Antibody design against small ribosomal subunit protein bS16

The target, bS16 from unclassified Elusimicrobiota (unprefixed residues): MAVAIKLKRIGKTLKPVYRVVVIHSKKRCQGAPIEELGHYNPSNKKDIFLNMERINHWIKIGAIVSDTVKGLIKKQTEVLKSI

The starting Fv (H: heavy, L: light, each numbered sequentially): VH: QVQLQQPGAELVKPGASVKLSCKASGYTDTPHADHWVKQRPGRGLEWIGRITPQFNYIAYNEKFKSKATLTVDKPSSTAYMALSSLTSADSAVYYCARKERDGDKSSNYWGQGTTLTVSS VL: QAVVTQESALTTSPGETVTLTCRSSTGAVTTSNHANWVQEKPDHLFTGLIGGTNNRTPGVPARFSGSLIGDKAALTITGGQTEDEAIYFCALQSVNDQVFGGGTKLTVL

Here is the predicted structure of the unmutated complex.
Amino acid sequence: MAVAIKLKRIGKTLKPVYRVVVIHSKKRCQGAPIEELGHYNPSNKKDIFLNMERINHWIKIGAIVSDTVKGLIKKQTEVLKSI
Amino acid sequence: QVQLQQPGAELVKPGASVKLSCKASGYTDTPHADHWVKQRPGRGLEWIGRITPQFNYIAYNEKFKSKATLTVDKPSSTAYMALSSLTSADSAVYYCARKERDGDKSSNYWGQGTTLTVSS
Amino acid sequence: QAVVTQESALTTSPGETVTLTCRSSTGAVTTSNHANWVQEKPDHLFTGLIGGTNNRTPGVPARFSGSLIGDKAALTITGGQTEDEAIYFCALQSVNDQVFGGGTKLTVL
Repeated sequence: MAVAIKLKRIGKTLKPVYRVVVIHSKKRCQGAPIEELGHYNPSNKKDIFLNMERINHWIKIGAIVSDTVKGLIKKQTEVLKSI
Repeated sequence: QVQLQQPGAELVKPGASVKLSCKASGYTDTPHADHWVKQRPGRGLEWIGRITPQFNYIAYNEKFKSKATLTVDKPSSTAYMALSSLTSADSAVYYCARKERDGDKSSNYWGQGTTLTVSS
Repeated sequence: QAVVTQESALTTSPGETVTLTCRSSTGAVTTSNHANWVQEKPDHLFTGLIGGTNNRTPGVPARFSGSLIGDKAALTITGGQTEDEAIYFCALQSVNDQVFGGGTKLTVL
């Protein structure tokens, strides 16, 4: 059984806010996540907040990362390398 | 410009603990990390670790994992480093340094250091 | 574990251009190492000069510039001044680690 790391929408349609979550890969997007791993607000300075320790834990045990979350991880990693 | 304020000196006895402070001027929403560095005569600079409040991330040099604990008080813009089980080998100057990133621009600010003396 | 190597000492004169280098034992230095430079003057006066390979920290004089030259990071002082006499450290950074070089003592005669 696979788990996936992906965005879960929680805001209203006009101002979406996302949580980065780990969830069973066959669950619908509104199902209960296994764990919340961060958040992303595209409207507010494109704030990205990822708990990389927990994300790396799930990746190590086989979680499948969505392309959108891969992009967020890459952006945060480059910031972390520069600070 | 960011200014980092550190106490000039601390005198402590062996076996005790100490909590060193580093207060940053102002508040920033930009990504930043507070680094700690140890300097002893003839031994150059040793990186202890960093804390990144925006990402809830702490990294330690393996050498210092059992010695140092990094925290931040966000409301006061103050970073702290606690050093435990002090010995004479811990006598050194300890610097905090802040690296910020605002878009494509990086910055590298340093405090003037706290001289820690561990002596009977 | 990476070792970061710098010249132990260099001598220059007022008005001359001098370049300090920073080498890694693990390979070529690239922008991914986020080289940064700090100046130490007497009484533990530390001034951060460069972050992110080539970004001058606000307030740092324009004569200081950072770059990559070949497989090394470099700090160039264009038109050096007597007050630039100091020890210069470079550091290379990853997500989990930062390693300082041994420092270069720059003498301005």

All structures here are models, and every effect on binding is a computed estimate that no experiment has checked.

1. Q: H:R50 hydrogen-bonds to the backbone of target L80 and I83, H:F55 rests against Q76, V79, L80 and I83, and H:Y57 grazes L80. What do H:R50N, H:F55Y and H:Y57V do? A: The variant ranks worse, so the starting design remains the baseline. The model cannot place it reliably. Asparagine may be too short to reach that backbone, though no swap is tested alone.

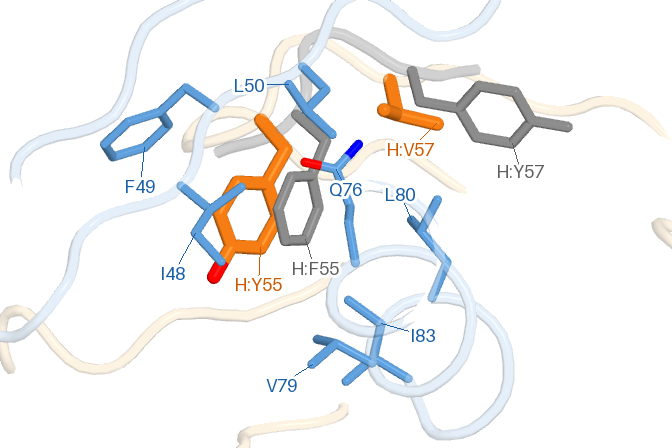
H:F55Y and H:Y57V overlaid on the baseline pose near V79, L80 and I83, with old side chains gray, new ones orange and target residues blue. Only one of the repeated predictions is pictured each time, with dashes for its possible hydrogen bonds; the description keeps to bonds found in a majority of the models.

2. Q: H:N56 and H:D104 have no lasting contact with the target, and H:Y57 grazes L80. How do H:N56R, H:Y57F and H:D104G fare? A: Predicted affinity rises, and all three swaps enter the baseline. H:R56 lies against F49, H:F57 still grazes L80, H:G104 stays clear, and H:S106 gains a hydrogen bond to the S82 backbone. Arginine's long, flat-tipped side chain suits an aromatic neighbor, which may explain part of the gain.

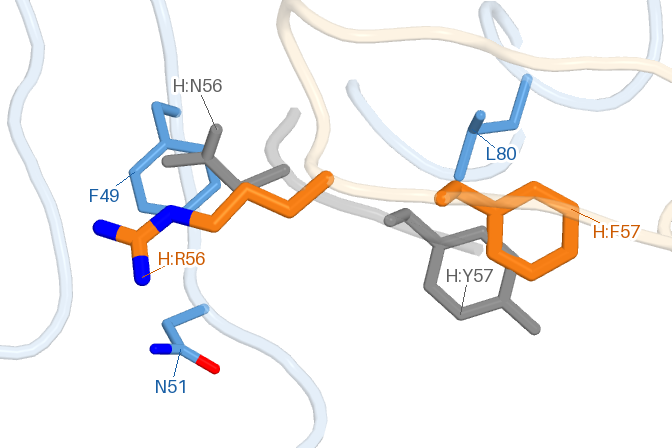
H:N56R and H:Y57F with target F49, N51 and L80.

3. Q: H:P31 touches V79, H:K99 leans on I83, and H:E100 brushes I83. What follows from H:P31A, H:K99W and H:E100Y? A: This is a poorer predicted binder and is dropped. H:A31 only skims V79 and I83, while the aromatics keep their predecessors' contacts. H:T52 loses I83, L:Q93 loses its bond to the I83 backbone, and L:V95 loses K81. The added bulk may nudge the target's tail out of position.

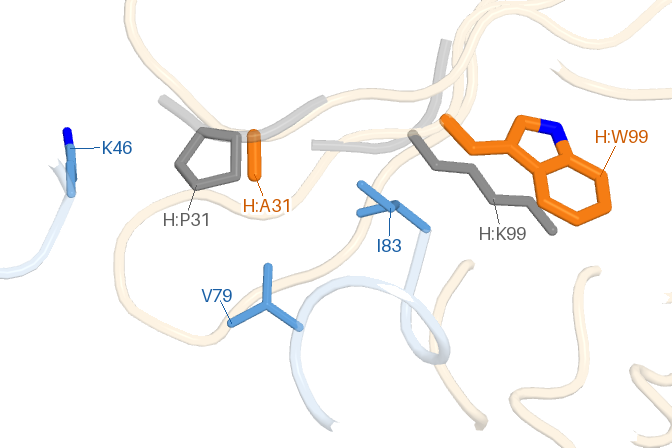
H:P31A and H:K99W with target K46, V79 and I83.

4. Q: H:R101 touches V79 and S82 and hydrogen-bonds to S82, H:S106 bonds to the S82 backbone, and L:H34 sits against K81 and S82. What about H:R101F, H:S106T and L:H34R? A: The trio ranks better and is carried forward. H:F101 covers V79 and S82 without the hydrogen bond, and H:T106 keeps the backbone bond. L:R34 retains histidine's contacts while adding a salt bridge to E78 and hydrogen bonds to S82 and the E78 backbone. Plausibly, the positive charge now meets the helix's acidic side chain while a nonpolar ring covers its valine.

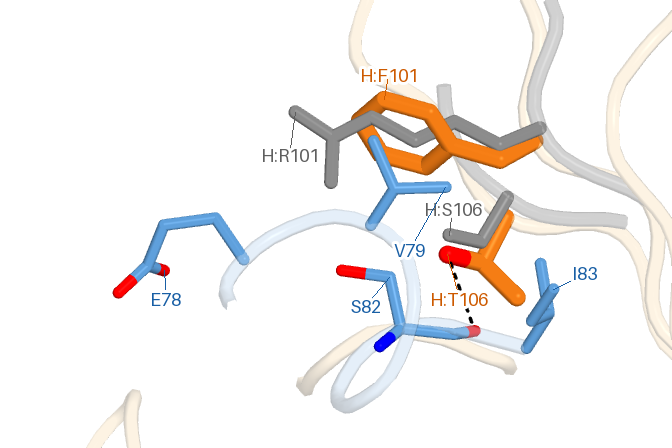
H:R101F and H:S106T with target E78, V79, S82 and I83.

5. Q: H:R56 contacts F49, H:F57 now rests on L80, and H:E100 brushes I83. How does the design respond to H:R56M, H:F57M and H:E100I? A: These swaps are expected to hurt, and the baseline stands. Each new residue keeps the same partner, but H:Q54 loses its hydrogen bonds to the K46 and I48 backbone. The methionines may support this part of CDR-H2 less well.

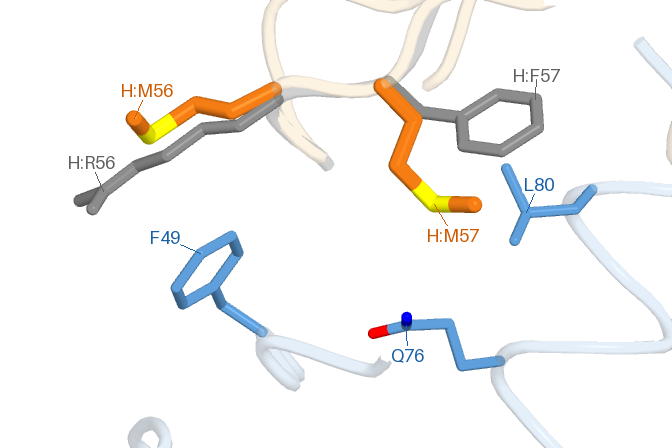
H:F57M and H:R56M with target F49, Q76 and L80.

6. Q: H:D29 skims K46, H:P31 touches K46 and V79, and H:H35 hydrogen-bonds to the I83 backbone. What comes of H:D29E, H:P31L and H:H35F? A: Predicted affinity falls sharply, and none is kept. H:E29 still skims K46, H:L31 trades K46 for I83, and H:F35 has no lasting partner. H:F101 gains I83 and L:V95 gains L80, but H:F55 loses I83 and H:Q54 its I48 bond. Phenylalanine cannot replace histidine's hydrogen bond, a likely contributor.

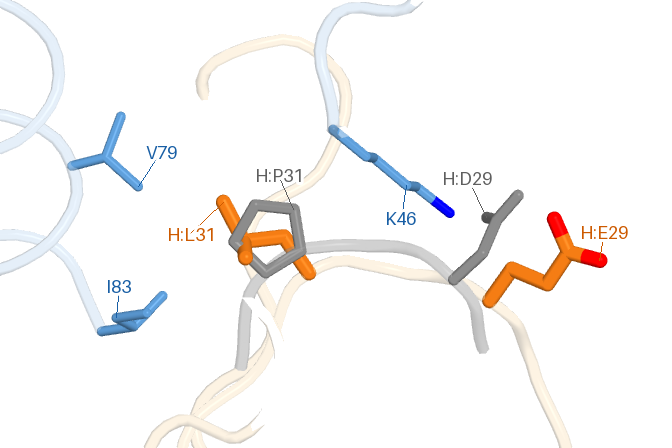
H:P31L and H:D29E with target K46, V79 and I83.

7. Q: H:H35 bonds to the backbone of I83, H:R50 to that of L80 and I83, and H:F55 nestles among I48, Q76, V79, L80 and I83. What happens with H:H35I, H:R50F and H:F55V? A: The variant is far inferior by the score and is discarded. No trustworthy binding arrangement emerges. Nonpolar side chains cannot supply those backbone bonds, and valine probably underfills the ring's space.

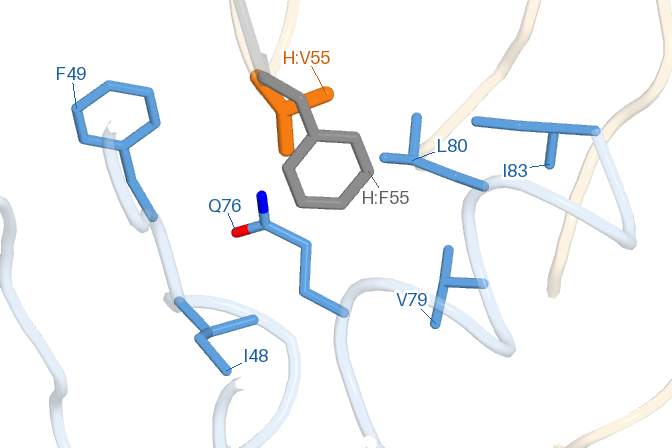
H:F55V overlaid on the baseline pose near I48, V79, L80 and I83.

8. Q: H:H32 grazes I83, H:R56 lies against F49, and H:K99 leans on I83. Where do H:H32M, H:R56D and H:K99N lead? A: The design ranks far worse, leaving the baseline unchanged. Its placement is too uncertain to read contacts from. Short, polar aspartate and asparagine may cover F49 and I83 poorly, but the effects cannot be separated.

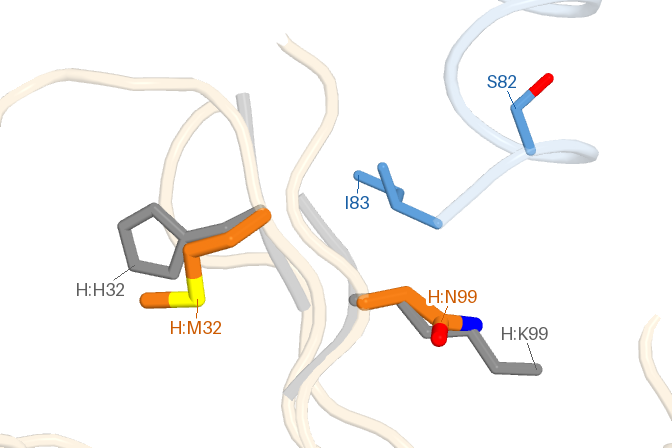
H:K99N and H:H32M overlaid on the baseline pose near S82 and I83.

9. Q: H:D29 skims K46, H:F57 rests on L80, and H:F101 covers V79 and S82. What is the effect of H:D29Y, H:F57M and H:F101M? A: The result is a poorer predicted binder, so the baseline holds. The methionines keep the rings' partners, but H:Y29 drifts clear of the target, H:P31 loses K46 and L:V95 loses K81. Flexible chains may fit less snugly than rings, and removing a negative charge near K46 could also matter.

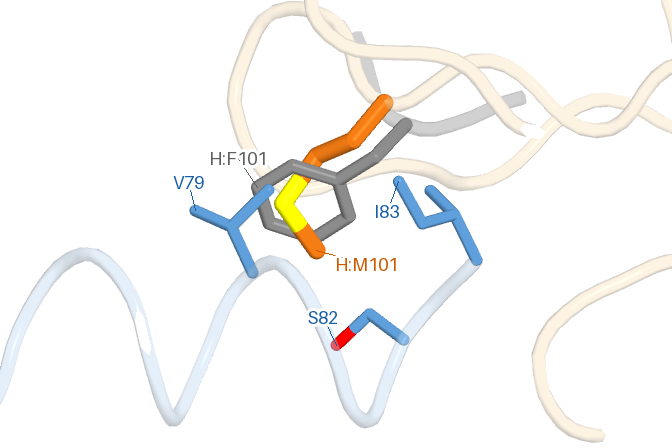
H:F101M with target V79, S82 and I83.

10. Q: H:Q54 bonds to the K46 and I48 backbone, H:F55 spans I48, Q76, V79, L80 and I83, and H:K99 leans on I83. How do H:Q54T, H:F55M and H:K99Y compare? A: Predicted affinity falls, and the set is dropped. H:T54 no longer holds the target, H:M55 misses I48 and I83, and H:Y99 keeps I83. H:P31 loses K46, while L:V95 gains L80. Reduced reach at H:54 and H:55 is a reasonable explanation.

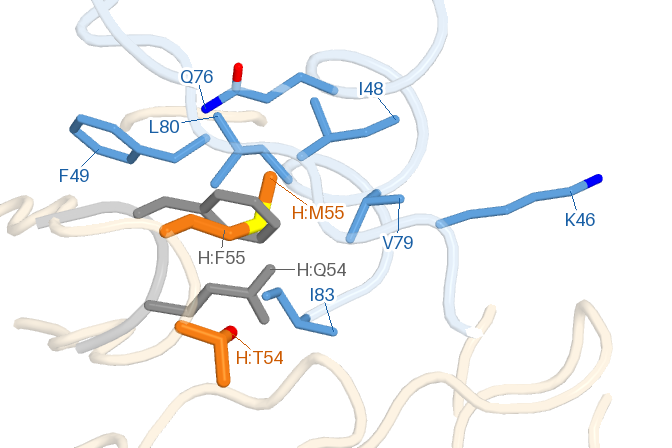
H:F55M and H:Q54T with target K46, I48, V79, L80 and I83.

11. Q: H:F55 sits between I48 and the final helix, L:R34 engages E78, K81 and S82, and L:Q93 bonds to the K81 and I83 backbone. What do H:F55S, L:R34D and L:Q93L bring? A: Together they are expected to hurt badly and are not kept. The model finds no dependable way to seat the antibody. Serine would leave a hydrophobic patch uncovered, and aspartate would probably repel E78.

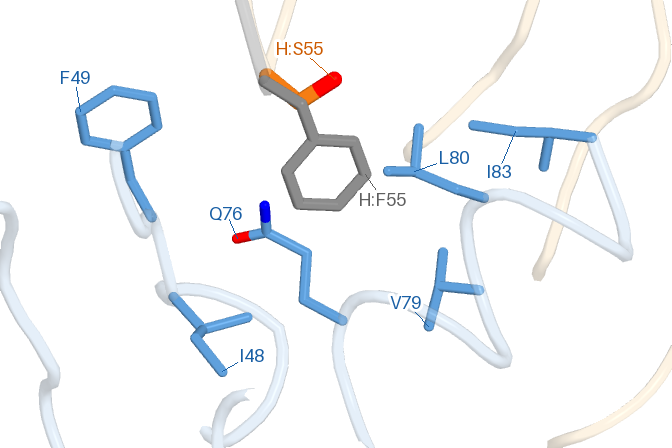
H:F55S overlaid on the baseline pose near I48, V79, L80 and I83.

12. Q: H:Q54 hydrogen-bonds to the backbone of K46 and I48. What does H:Q54R do alone? A: The ranking is essentially unchanged, and glutamine stays. H:R54 forms a salt bridge with D47 in place of the backbone bonds. H:T106 exchanges its S82 bond for simple contact and L:V95 gains L80, while H:P31 loses K46 and H:F57 loses L80. Gains and losses appear to cancel.

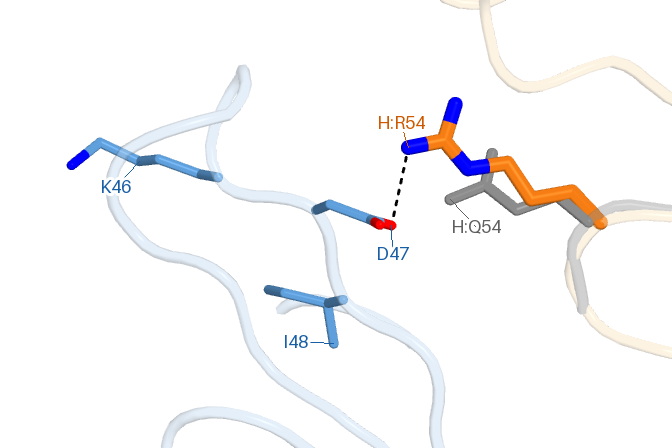
H:Q54R with target K46, D47 and I48.

13. Q: H:R56 lies against F49. How does H:R56T fare? A: It is inferior by the score, so arginine remains. H:T56 hardly reaches F49, H:Q54 loses both its backbone partners and H:P31 loses K46, although L:V95 gains L80. Methionine in round 5 reaches F49, yet that variant also loses the H:Q54 bonds. This suggests arginine steadies the neighboring contacts in a way that length alone does not.

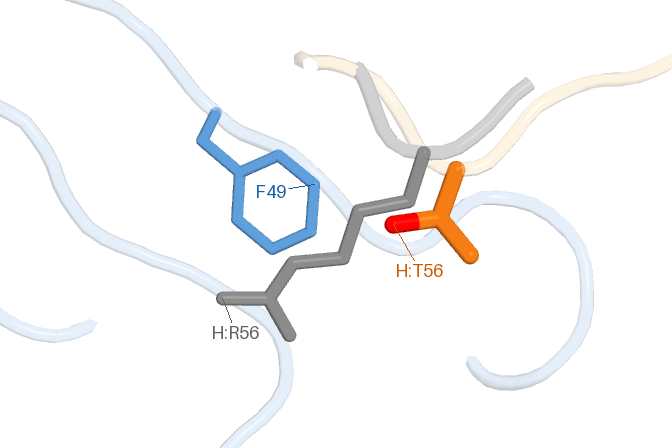
H:R56T with target F49.

14. Q: H:K99 leans on I83. What happens with H:K99Y by itself? A: Predicted affinity holds about level, and lysine is retained. H:Y99 touches I83 too, with no changes elsewhere. The positive charge seems dispensable, and the decline in round 10 more likely comes from H:Q54T, H:F55M or both.

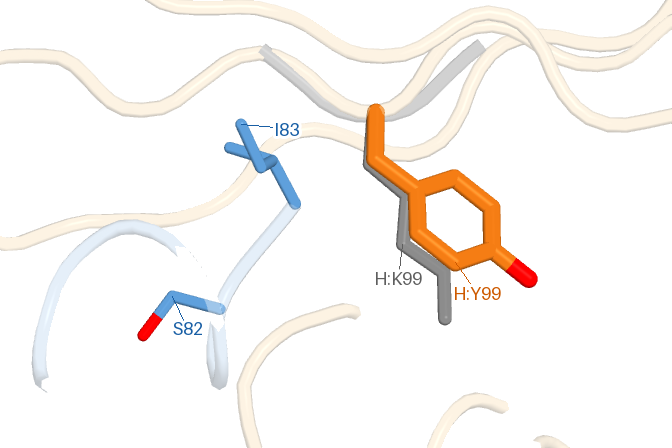
H:K99Y with target S82 and I83.

15. Q: H:A33 and H:K99 both touch I83, and H:F55 lies among I48, Q76, V79, L80 and I83. What follows from H:A33P, H:F55S and H:K99R? A: This is a much poorer predicted binder and is set aside. How it would sit on the target is unresolved. H:F55S, shared with round 11, is a suspect, though proline could also distort CDR-H1.

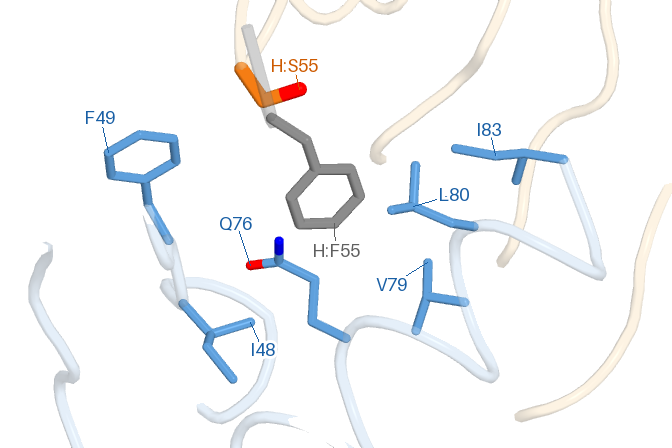
H:F55S overlaid on the baseline pose near I48, Q76, V79 and L80.

16. Q: H:R50 hydrogen-bonds to the backbone of L80 and I83. What does H:R50Y do? A: This single swap ranks far worse, and arginine stays. The model loses any reliable placement, as in the rounds with asparagine or phenylalanine here. Arginine's reach and multiple hydrogen-bond donors probably suit the backbone oxygens exposed at the helix end, and tyrosine's hydroxyl appears unable to substitute.

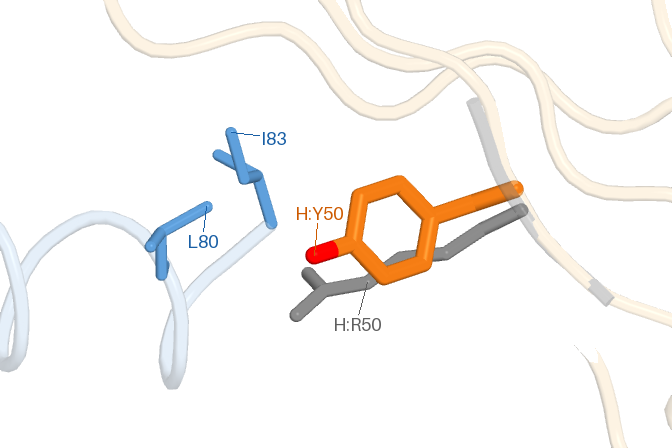
H:R50Y overlaid on the baseline pose near L80 and I83.

17. Q: H:T30 skims K46, L:R34 forms a salt bridge with E78 and engages K81 and S82, and L:Q93 bonds to the K81 and I83 backbone. What about H:T30K, L:R34Y and L:Q93L? A: The variant roughly ties the baseline and is not adopted. H:K30 still skims K46, L:Y34 hydrogen-bonds to E78 and touches K81 and S82, and L:L93 rests on K81. H:P31 loses K46, and H:T52 and H:F55 lose I83. Tyrosine's bond may stand in for the salt bridge, but the contacts do not fully explain the tie. With L:Q93L tolerated here, round 11 points more toward its other swaps.

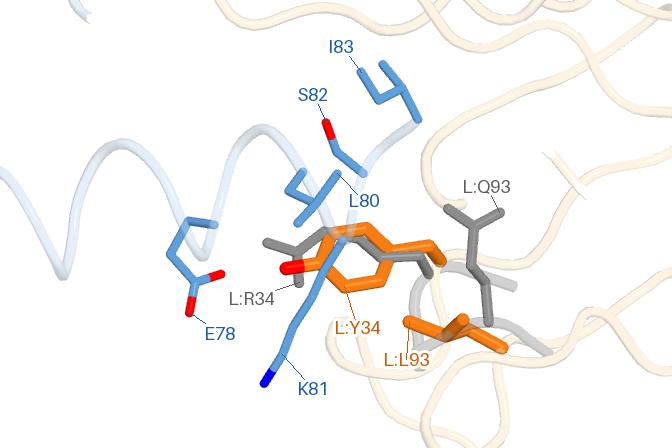
L:R34Y and L:Q93L with target E78, K81, S82 and I83.

18. Q: H:T52 touches I83. What comes of H:T52V? A: Predicted affinity rises, and valine joins the baseline. H:V52 contacts both L80 and I83, and H:D29 gains a salt bridge to K46, while H:F55 loses I83. Replacing a hydroxyl with a methyl keeps the shape and likely suits these nonpolar neighbors better.

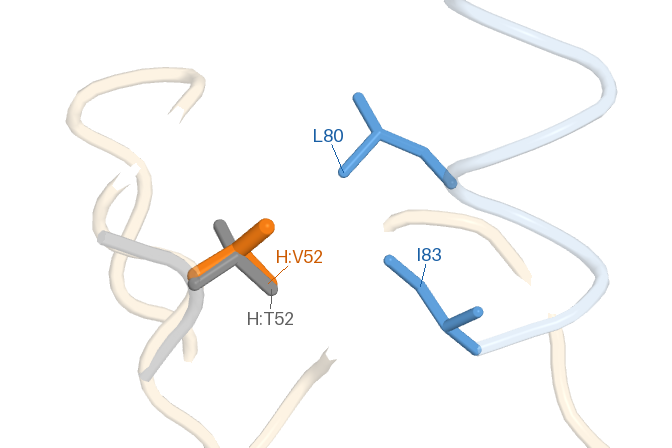
H:T52V with target L80 and I83.

The best design overall carries H:T52V, H:N56R, H:Y57F, H:R101F, H:D104G, H:S106T and L:H34R. It ranks far better than the start, with moderate confidence in its modeled interface.

Its sequence is: VH: QVQLQQPGAELVKPGASVKLSCKASGYTDTPHADHWVKQRPGRGLEWIGRIVPQFRFIAYNEKFKSKATLTVDKPSSTAYMALSSLTSADSAVYYCARKEFDGGKTSNYWGQGTTLTVSS VL: QAVVTQESALTTSPGETVTLTCRSSTGAVTTSNRANWVQEKPDHLFTGLIGGTNNRTPGVPARFSGSLIGDKAALTITGGQTEDEAIYFCALQSVNDQVFGGGTKLTVL

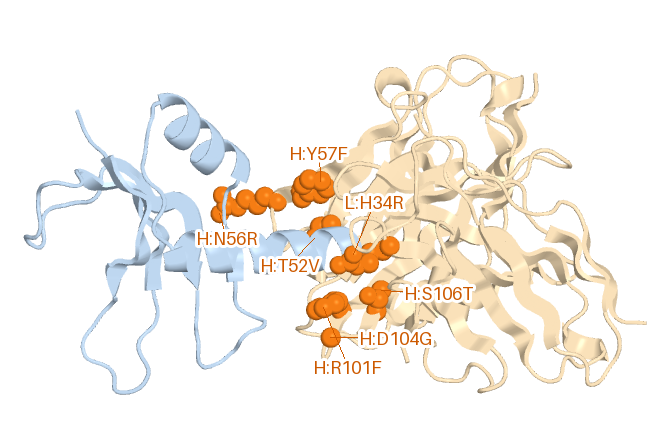
The final complex, with the target pale blue, the binder pale orange and side chains that differ from the start as orange spheres.

What does this target want from a binder? The predictions favor gripping its last helix and tail, Q76 to I83, with hydrogen bonds to the backbone and nonpolar cover for the side chains. H:R50 is the clearest backbone anchor, joined by H:H35, H:T106 and L:Q93, though the last appears replaceable. Around V79, L80 and I83, they favor valine at H:52 and phenylalanine at H:55, H:57 and H:101, with the rings supported only by combined swaps. Lysine or tyrosine serves at H:99.

At the edges, the models favor arginine at H:56 against F49, a long polar residue at H:54 toward K46 to I48, and a donor for E78 at L:34, either arginine or apparently tyrosine. H:D29 offers a matching charge for K46.

The predictions argue most directly against replacing H:R50 or shortening H:R56. Less certainly, they discourage a nonpolar residue at H:35, a small one at H:55, and a negative charge facing E78.